Editing a nanobody against a Magnetospirillum gryphiswaldense oxidoreductase

The target, an oxidoreductase from Magnetospirillum gryphiswaldense: MSRVRLFMAASVDGYIATADGCLDWLEPYDGSDFGYDRLMAEVEVVVVGRTTFDLIAGFPAWPYPGKRVVVLTHRPLLSPPAGVECHAGDVAALTERLRRQCSADIFIDGGAQTVRAFLDADLIDHLDLFTIPILLGQGIPRFLPSRRRTSLRLADSETMAQGVVRSTYLRP

The starting nanobody: EVKLVESGGGLVQPGGSLRLSCAASGSTFNFYAMGWYRQTPGKQRDLVADIFSNGITNYGDSVKGRFTISRDNTKNTVYLQMNSLKPEDTAVYYCYGMKRRYRAYWGQGTQVTVSS

Modelled complex:
């Protein structure tokens, strides 16, 4: 069964980016990919929101080579890369469809609104959370307010280089 | 900060060859993609070629079959072998390196001129 996965770094005080969306504060911790290559080897499909798609479409290199990408949007995509599709509806319906079509994992790569949608629908199976030893003071929260309280089971934790802590959570 | 340094540009006759190199600084090098864009005056940068850490390569349509990109991860270096050069290949060639979605890094550019 395909797992629906999160993979997110955040500050100790729970932010994934500065208020203007800047990630430069992660640069000192940049020598580790946190196991991202291993994640991508296990993933068949990436799901992103429209804002995230618009950002990555401006990059010099597409970040998901060889992966299906689903963009959560009601607006048509202009000249999307090969393997990119839209979904305008319910994320539960999307997840059901992807689990029928895919044998490998589904990666929810943000943004925060997309993550909230999947959490509200109780669709996340596996969370890799990396706590970076910095207090940002303000910014974009890792988790937006949710309609539901979700219990998790800690499967593993690891102290990594430079004081980073990884915590892996699963369904209870 | 990460620094990218291009070399190997210059003047060459049509039909000739050049090999560009781009070296990334430091042991903190972990680009998921490295490659080359080129720009002629007054135009946007166009993809020439790139190579991913997993070995996947992409080429711009105008250079397929003539250019070859390769990567030496032990030296943090990307190479562009340019064969059968045409006057249309005249441009400033910019090396880039991409770390996840965080940041693109760019070199200062190296001029390639194909002229008789």
């Amino acid at each position: 069964m395909s797992r629906v996965r999160l993979f997110m770094a955040a500050s100790v005080d729970g932010y994934i980016a500065t208020a203007d969306g800047c990630l430069d504060w992660l640069e000192p911790y940049d020598g580790s990919d946190f196991g991202y290559d291993r994640l991508m080897a296990e993933v068949e499909v990436v799901v992103v929101g429209r804002t995230t798609f618009d950002l990555i479409a401006g990059f010099p290199a597409w970040p998901y080579p060889g992966k299906r990408v689903v963009v959560l949007t009601h607006r048509p995509l202009l000249s999307p890369p090969a393997g990119v599709e839209c979904h305008a509806g319910d994320v539960a319906a999307l997840t059901e469809r992807l689990r029928r079509q895919c044998s490998a994992d589904i990666f929810i790569d943000g943004g925060a609104q997309t993550v909230r949608a999947f959490l509200d629908a109780d669709l996340i199976d596996h969370l890799d959370l990396f706590t970076i030893p910095i207090l940002l003071g303000q910014g974009i929260p890792r988790f937006l307010p949710s309609r539901r309280r979700t219990s998790l089971r800690l499967a593993d934790s690891e102290t990594m280089a430079q004081g980073v802590v990884r915590s892996t959570y699963l369904r209870p | 900060e990460v620094k990218l340094v291009e070399s190997g540009g210059g003047l060459v006759q049509p039909g000739g060859s050049l090999r560009l190199s781009c070296a990334a600084s430091g042991s903190t090098f972990n680009f998921y993609a490295m490659g080359w864009y080129r720009q002629t005056p007054g135009k946007q940068r166009d993809l020439v070629a790139d190579i991913f850490s997993n070995g996947i390569t992409n080429y711009g349509d105008s250079v397929k079959g003539r250019f070859t990109i390769s990567r030496d991860n032990t030296k943090n270096t990307v190479y562009l072998q340019m064969n059968s050069l045409k006057p249309e290949d005249t441009a400033v060639y910019y090396c880039y390196g991409m770390k996840r979605r965080y940041r693109a890094y760019w070199g200062q550019g190296t001029q390639v001129t194909v002229s008789s």

Residues are numbered sequentially along each chain, not by an antibody scheme. The site on the target combined a hydrophobic loop, from Phe59 to Pro65, with an acidic stretch containing Glu27, Asp30, Asp33 and Asp37. Target Leu23 and Tyr36 offered further nonpolar surface. The starting binder gathered Tyr37, Tyr96, Met98, Ala104 and Trp106 around target Pro60, while Lys99 and Arg103 of its CDR3 loop paired with target Asp30 and Glu27.

All structures and outcomes here were predicted by computer, not measured. Each mutant was built on and compared with the working design, meaning the best one so far.

The first mutant changed tyrosine 96 to isoleucine, methionine 98 to phenylalanine and tyrosine 105 to arginine, all in CDR3. It ranked about level with the start and was set aside. Ile96 lost the tyrosine's contact with target Pro60 and Ala61, but Phe98 reached Ala61 as well as Phe59 and Pro60, and Arg105 turned a hydrogen bond with target Glu27 into a salt bridge. The pose shifted, taking binder Tyr37 and Ala104 off Pro60, so gains and losses may have cancelled.

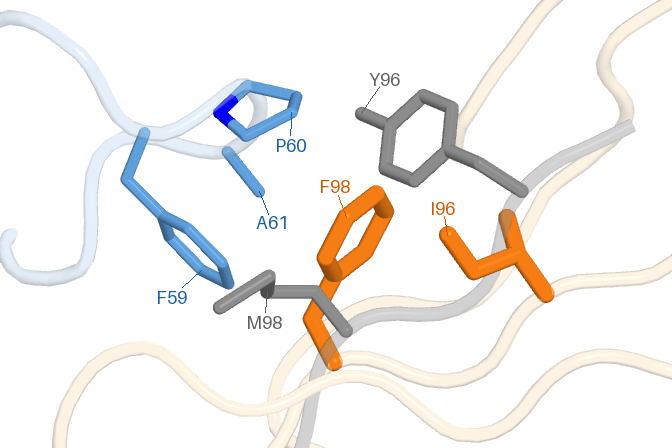
Methionine 98 to phenylalanine and tyrosine 96 to isoleucine near target Phe59, Pro60 and Ala61, with old side chains gray, new ones orange and target residues blue. Here and below, any dashes link polar atoms that lie close in one sampled model; a bond that most other predictions lack is treated as absent in the text.

Changing tyrosine 32 to methionine in CDR1 was predicted to be neutral and was not kept. The tyrosine had rested on target Pro63 and hydrogen-bonded to the Ala61 backbone, whereas methionine found no lasting partner. New contacts elsewhere, including a hydrogen bond from binder Ser53 to target Asp37, may have compensated.

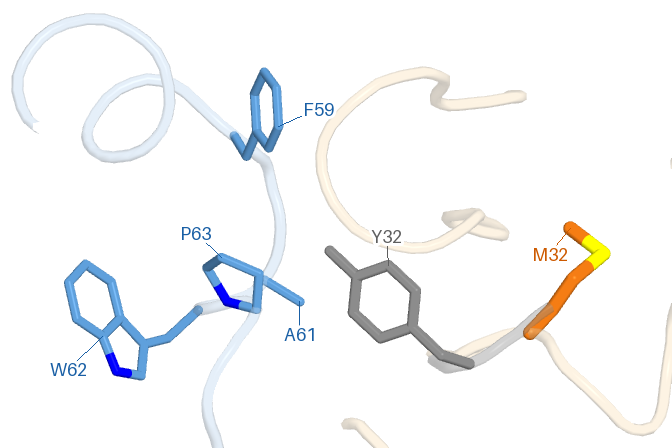
Tyrosine 32 to methionine, beside target Ala61, Trp62 and Pro63.

With methionine 98 to threonine, the nanobody was predicted to bind more weakly. Methionine had lain against target Phe59 and Pro60, while threonine only grazed Ala61. A short, polar side chain was probably unable to cover this hydrophobic patch, and methionine stayed.

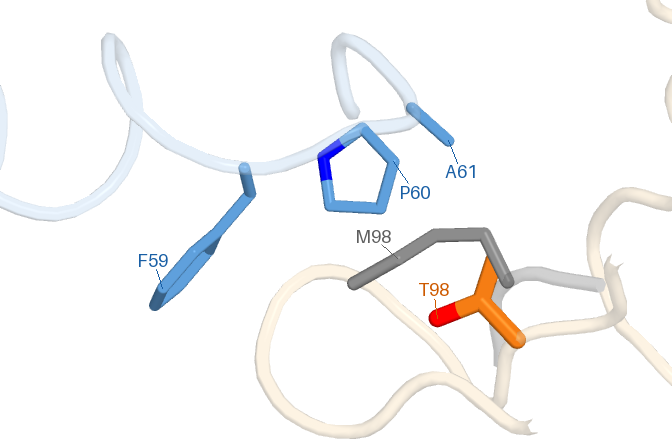
Methionine 98 to threonine, with target Phe59, Pro60 and Ala61.

Pairing alanine 33 to isoleucine with arginine 100 to lysine left the ranking essentially unchanged, and neither edit was retained. In CDR1, Ile33 made fuller contact with target Ala61. In CDR3, Lys100 stayed against target Tyr36 but gave up the arginine's packing and backbone hydrogen bond at target Asp33, plausibly an even trade.

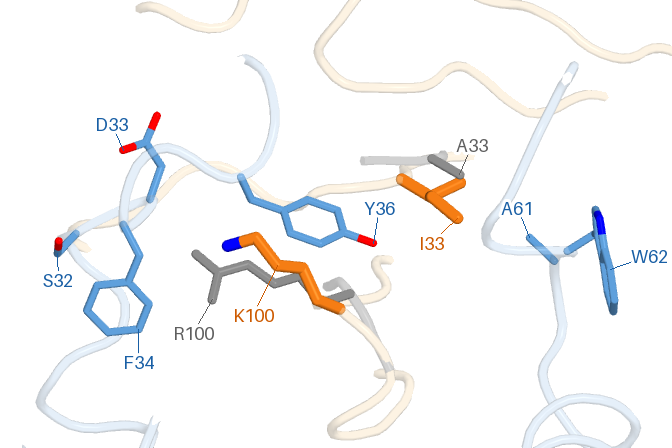
Arginine 100 to lysine and alanine 33 to isoleucine, near target Asp33, Tyr36 and Ala61.

The mutant carrying serine 53 to lysine and tyrosine 102 to glycine was predicted to bind better and became the working design. In CDR2, serine had hardly reached target Asp37, but the longer, positive lysine formed salt bridges with both Asp33 and Asp37. Glycine surrendered the tyrosine's packing against target Leu23 and Leu26. Binder Tyr32 also gained a hydrogen bond to the backbone of target Pro63. Charge pairing was a plausible source of the gain, though neither edit was tested alone.

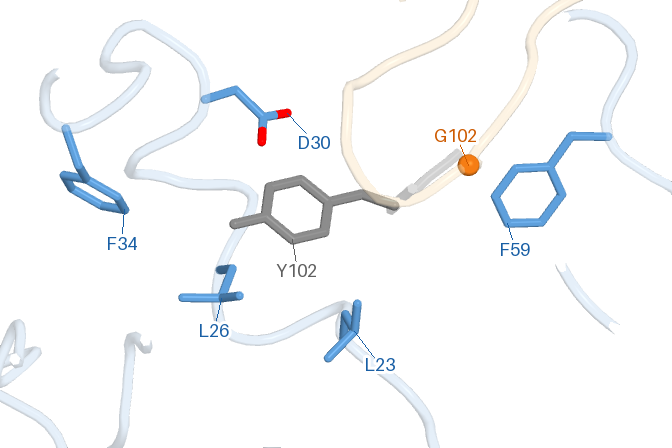
Tyrosine 102 to glycine, near target Leu23, Leu26 and Phe59.

Phenylalanine 29 to alanine, asparagine 30 to leucine and phenylalanine 52 to tyrosine together ranked higher, and all were carried forward. In CDR1, Ala29 still touched target Asp30, and position 30 had no stable contact before or after. In CDR2, Phe52 had met only target Pro65, whereas Tyr52 also lay against Ala61 and Trp62 and hydrogen-bonded to the Trp62 backbone. A ring bearing a hydroxyl seemed well suited to this loop, but credit could not be assigned to one edit, and binder Arg103 also picked up contacts with target Leu23 and Asp30.

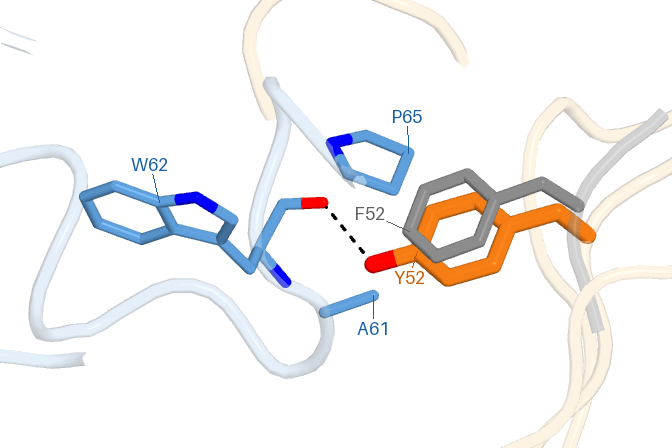
Phenylalanine 52 to tyrosine, with target Ala61, Trp62 and Pro65.

Arginine 101 to threonine, in CDR3, was predicted to be beneficial and joined the working design. Both side chains touched target Leu23, and binder Arg103 lost its recently acquired contacts, so the contacts did not explain the improvement.

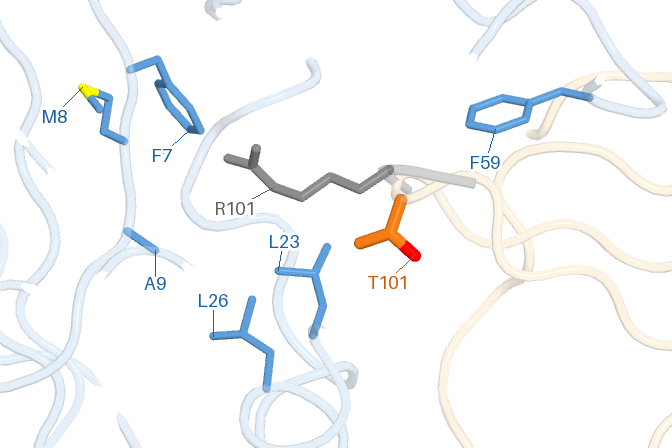
Arginine 101 to threonine, near target Leu23, Leu26 and Phe59.

A mutant combining phenylalanine 31 to isoleucine, methionine 98 to leucine and glycine 102 to arginine was predicted to bind far worse and was dropped. Position 31 had no stable target contact either way, and Leu98 kept the methionine's partners. Arg102 pressed against target Leu23 and Phe59, where glycine had only brushed Phe59, and binder Tyr32 lost its hydrogen bond to target Pro63. A bulky charge on nonpolar surface may have been costly, although the edits were not separated.

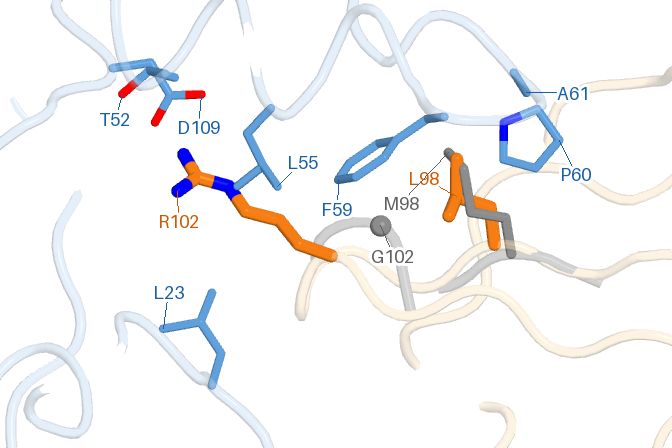
Methionine 98 to leucine and glycine 102 to arginine, near target Leu23, Phe59, Pro60 and Ala61.

Changing tyrosine 105 to lysine ranked lower, so tyrosine remained. It had only skimmed target Glu27, and lysine engaged nothing consistently. The cost may have been indirect, since binder Ala29 came away from target Asp30, Tyr52 left target Ala61, and the Tyr32 hydrogen bond moved from target Pro63 to Ala61.

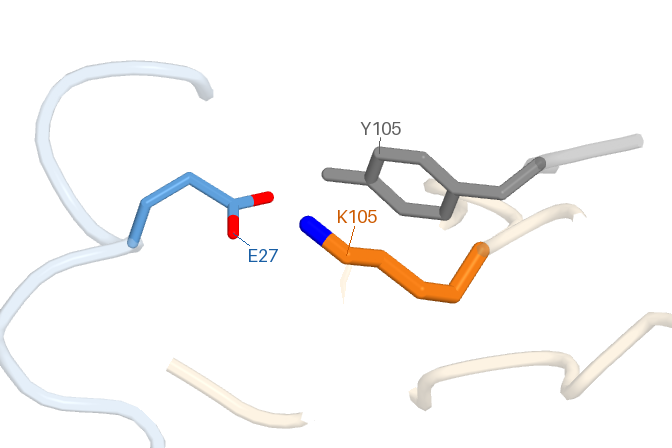
Tyrosine 105 to lysine, beside target Glu27.

Arginine 103 to alanine was predicted to be neutral and was not adopted. It removed a salt bridge to target Glu27 with nothing gained in return. Ion pairs can contribute little when water solvates the separated charges well, which may have applied here.

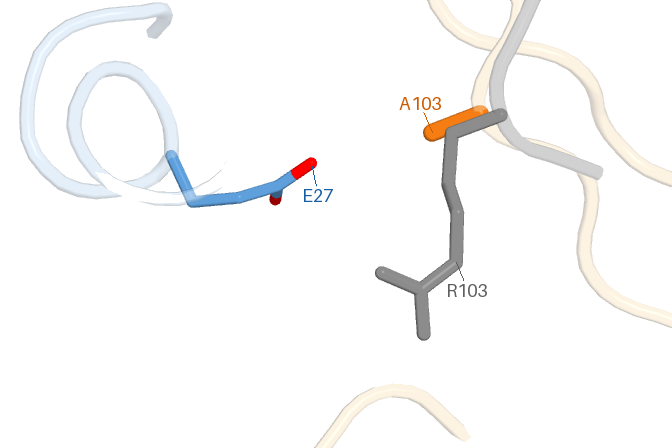
Arginine 103 to alanine, beside target Glu27.

Weaker binding was predicted for tyrosine 32 to alanine together with tyrosine 52 to tryptophan, and both tyrosines stayed. Ala32 lost the packing and hydrogen bond at target Pro63. Trp52 touched target Ala61 and Pro63 but no longer held Trp62 or Pro65, and binder Lys53 lost its salt bridge to target Asp37. Either edit could have been responsible.

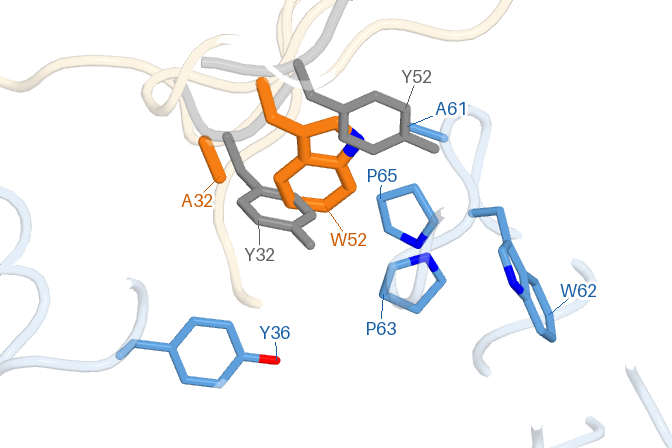
Tyrosine 52 to tryptophan and tyrosine 32 to alanine, near target Ala61, Trp62, Pro63 and Pro65.

On its own, tyrosine 52 to leucine was predicted to be deleterious and was discarded. Leucine reached only target Pro65, forfeiting Ala61, Trp62 and the backbone hydrogen bond. Hydrophobicity alone apparently could not replace the tyrosine's broad ring and hydroxyl.

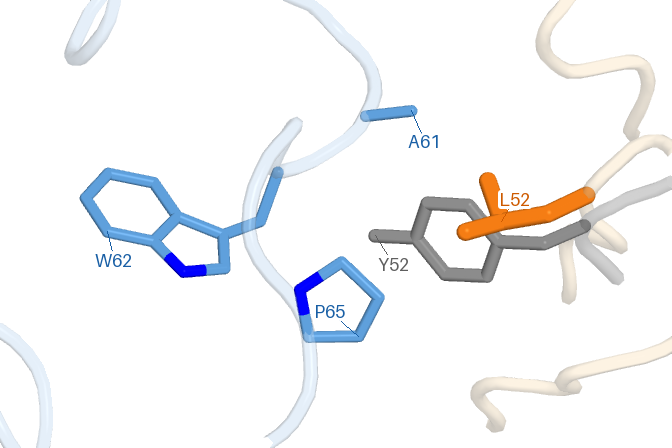
Tyrosine 52 to leucine, with target Ala61, Trp62 and Pro65.

The mutant with tyrosine 96 to serine, methionine 98 to tyrosine and glycine 102 to arginine ranked far lower and was not kept. Ser96 lost contact with target Pro60 and Ala61, and binder Tyr37 no longer lay against Pro60, although Tyr98 retained the methionine's partners. Arg102 again met target Leu23 and Phe59. Its presence in both steep declines made it a suspect, but thinner packing around Pro60 may also have mattered.

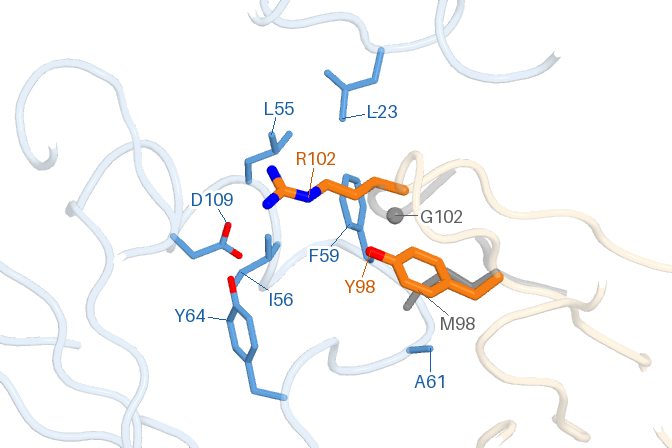
Methionine 98 to tyrosine and glycine 102 to arginine, near target Leu23, Phe59 and Ala61.

With tyrosine 32 to arginine, the nanobody was predicted to bind worse, and the working design stood. Arginine settled against target Tyr36, abandoning Pro63 and its backbone hydrogen bond. Since methionine had been tolerated here in the starting design, either the charge was unwelcome or the tyrosine had grown more important as the interface changed.

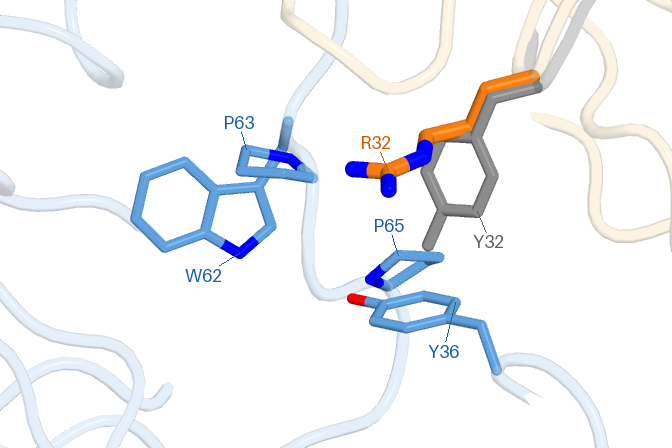
Tyrosine 32 to arginine, near target Tyr36, Trp62 and Pro63.

Phenylalanine 31 to isoleucine combined with arginine 103 to alanine ranked lower and was set aside. Ala103 again lost the salt bridge to target Glu27, but that edit alone had been neutral, which pointed to position 31 or to the combination. Neither side chain at 31 made stable target contact, so the contacts offered no explanation. Phenylalanine may have helped to shape CDR1.

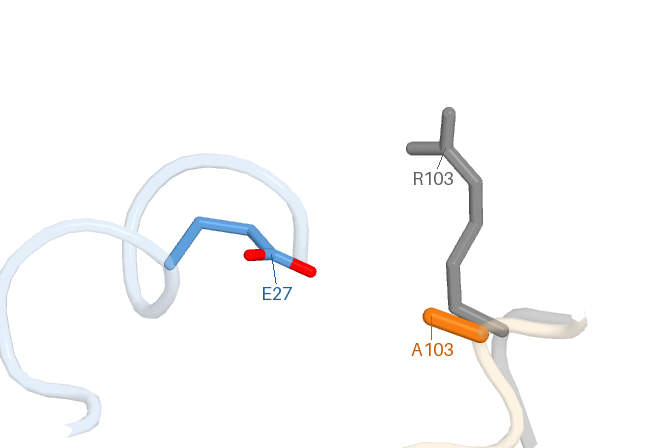
Arginine 103 to alanine, with target Glu27.

The best design overall carried phenylalanine 29 to alanine, asparagine 30 to leucine, phenylalanine 52 to tyrosine, serine 53 to lysine, arginine 101 to threonine and tyrosine 102 to glycine. It was predicted to bind far more tightly than the start, and its interface was modelled with confidence.

Its sequence: EVKLVESGGGLVQPGGSLRLSCAASGSTALFYAMGWYRQTPGKQRDLVADIYKNGITNYGDSVKGRFTISRDNTKNTVYLQMNSLKPEDTAVYYCYGMKRTGRAYWGQGTQVTVSS

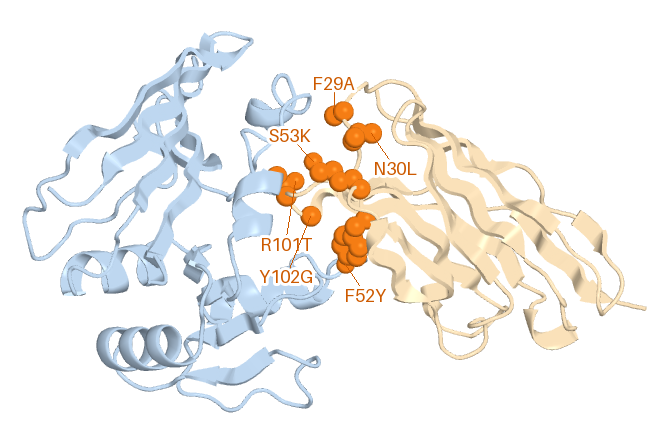
The whole final complex, with the target pale blue, the binder pale orange and side chains that differ from the start as orange spheres.

For this target, the predictions favored a binder that covered the hydrophobic loop and hydrogen-bonded to its backbone. Binder Tyr37, Tyr96, Met98, Ala104 and Trp106 surrounded target Pro60, with a long nonpolar side chain preferred to threonine at 98. Tyrosines at binder positions 32 and 52 supplied both rings for packing and hydrogen bonds to target Pro63 and Trp62. Along the acidic stretch, the favored design placed Lys53 by target Asp37 and Lys99 by target Asp30, while the salt bridge from binder Arg103 was dispensable by itself.

The predictions did not favor positive charge everywhere. The best design had small, uncharged residues at binder positions 101 and 102, near target Leu23 and Phe59. Changes to avoid were arginine at 32 or 101, leucine at 52 and lysine at 105, along with arginine at 102 and isoleucine at 31, which were tested only alongside other edits.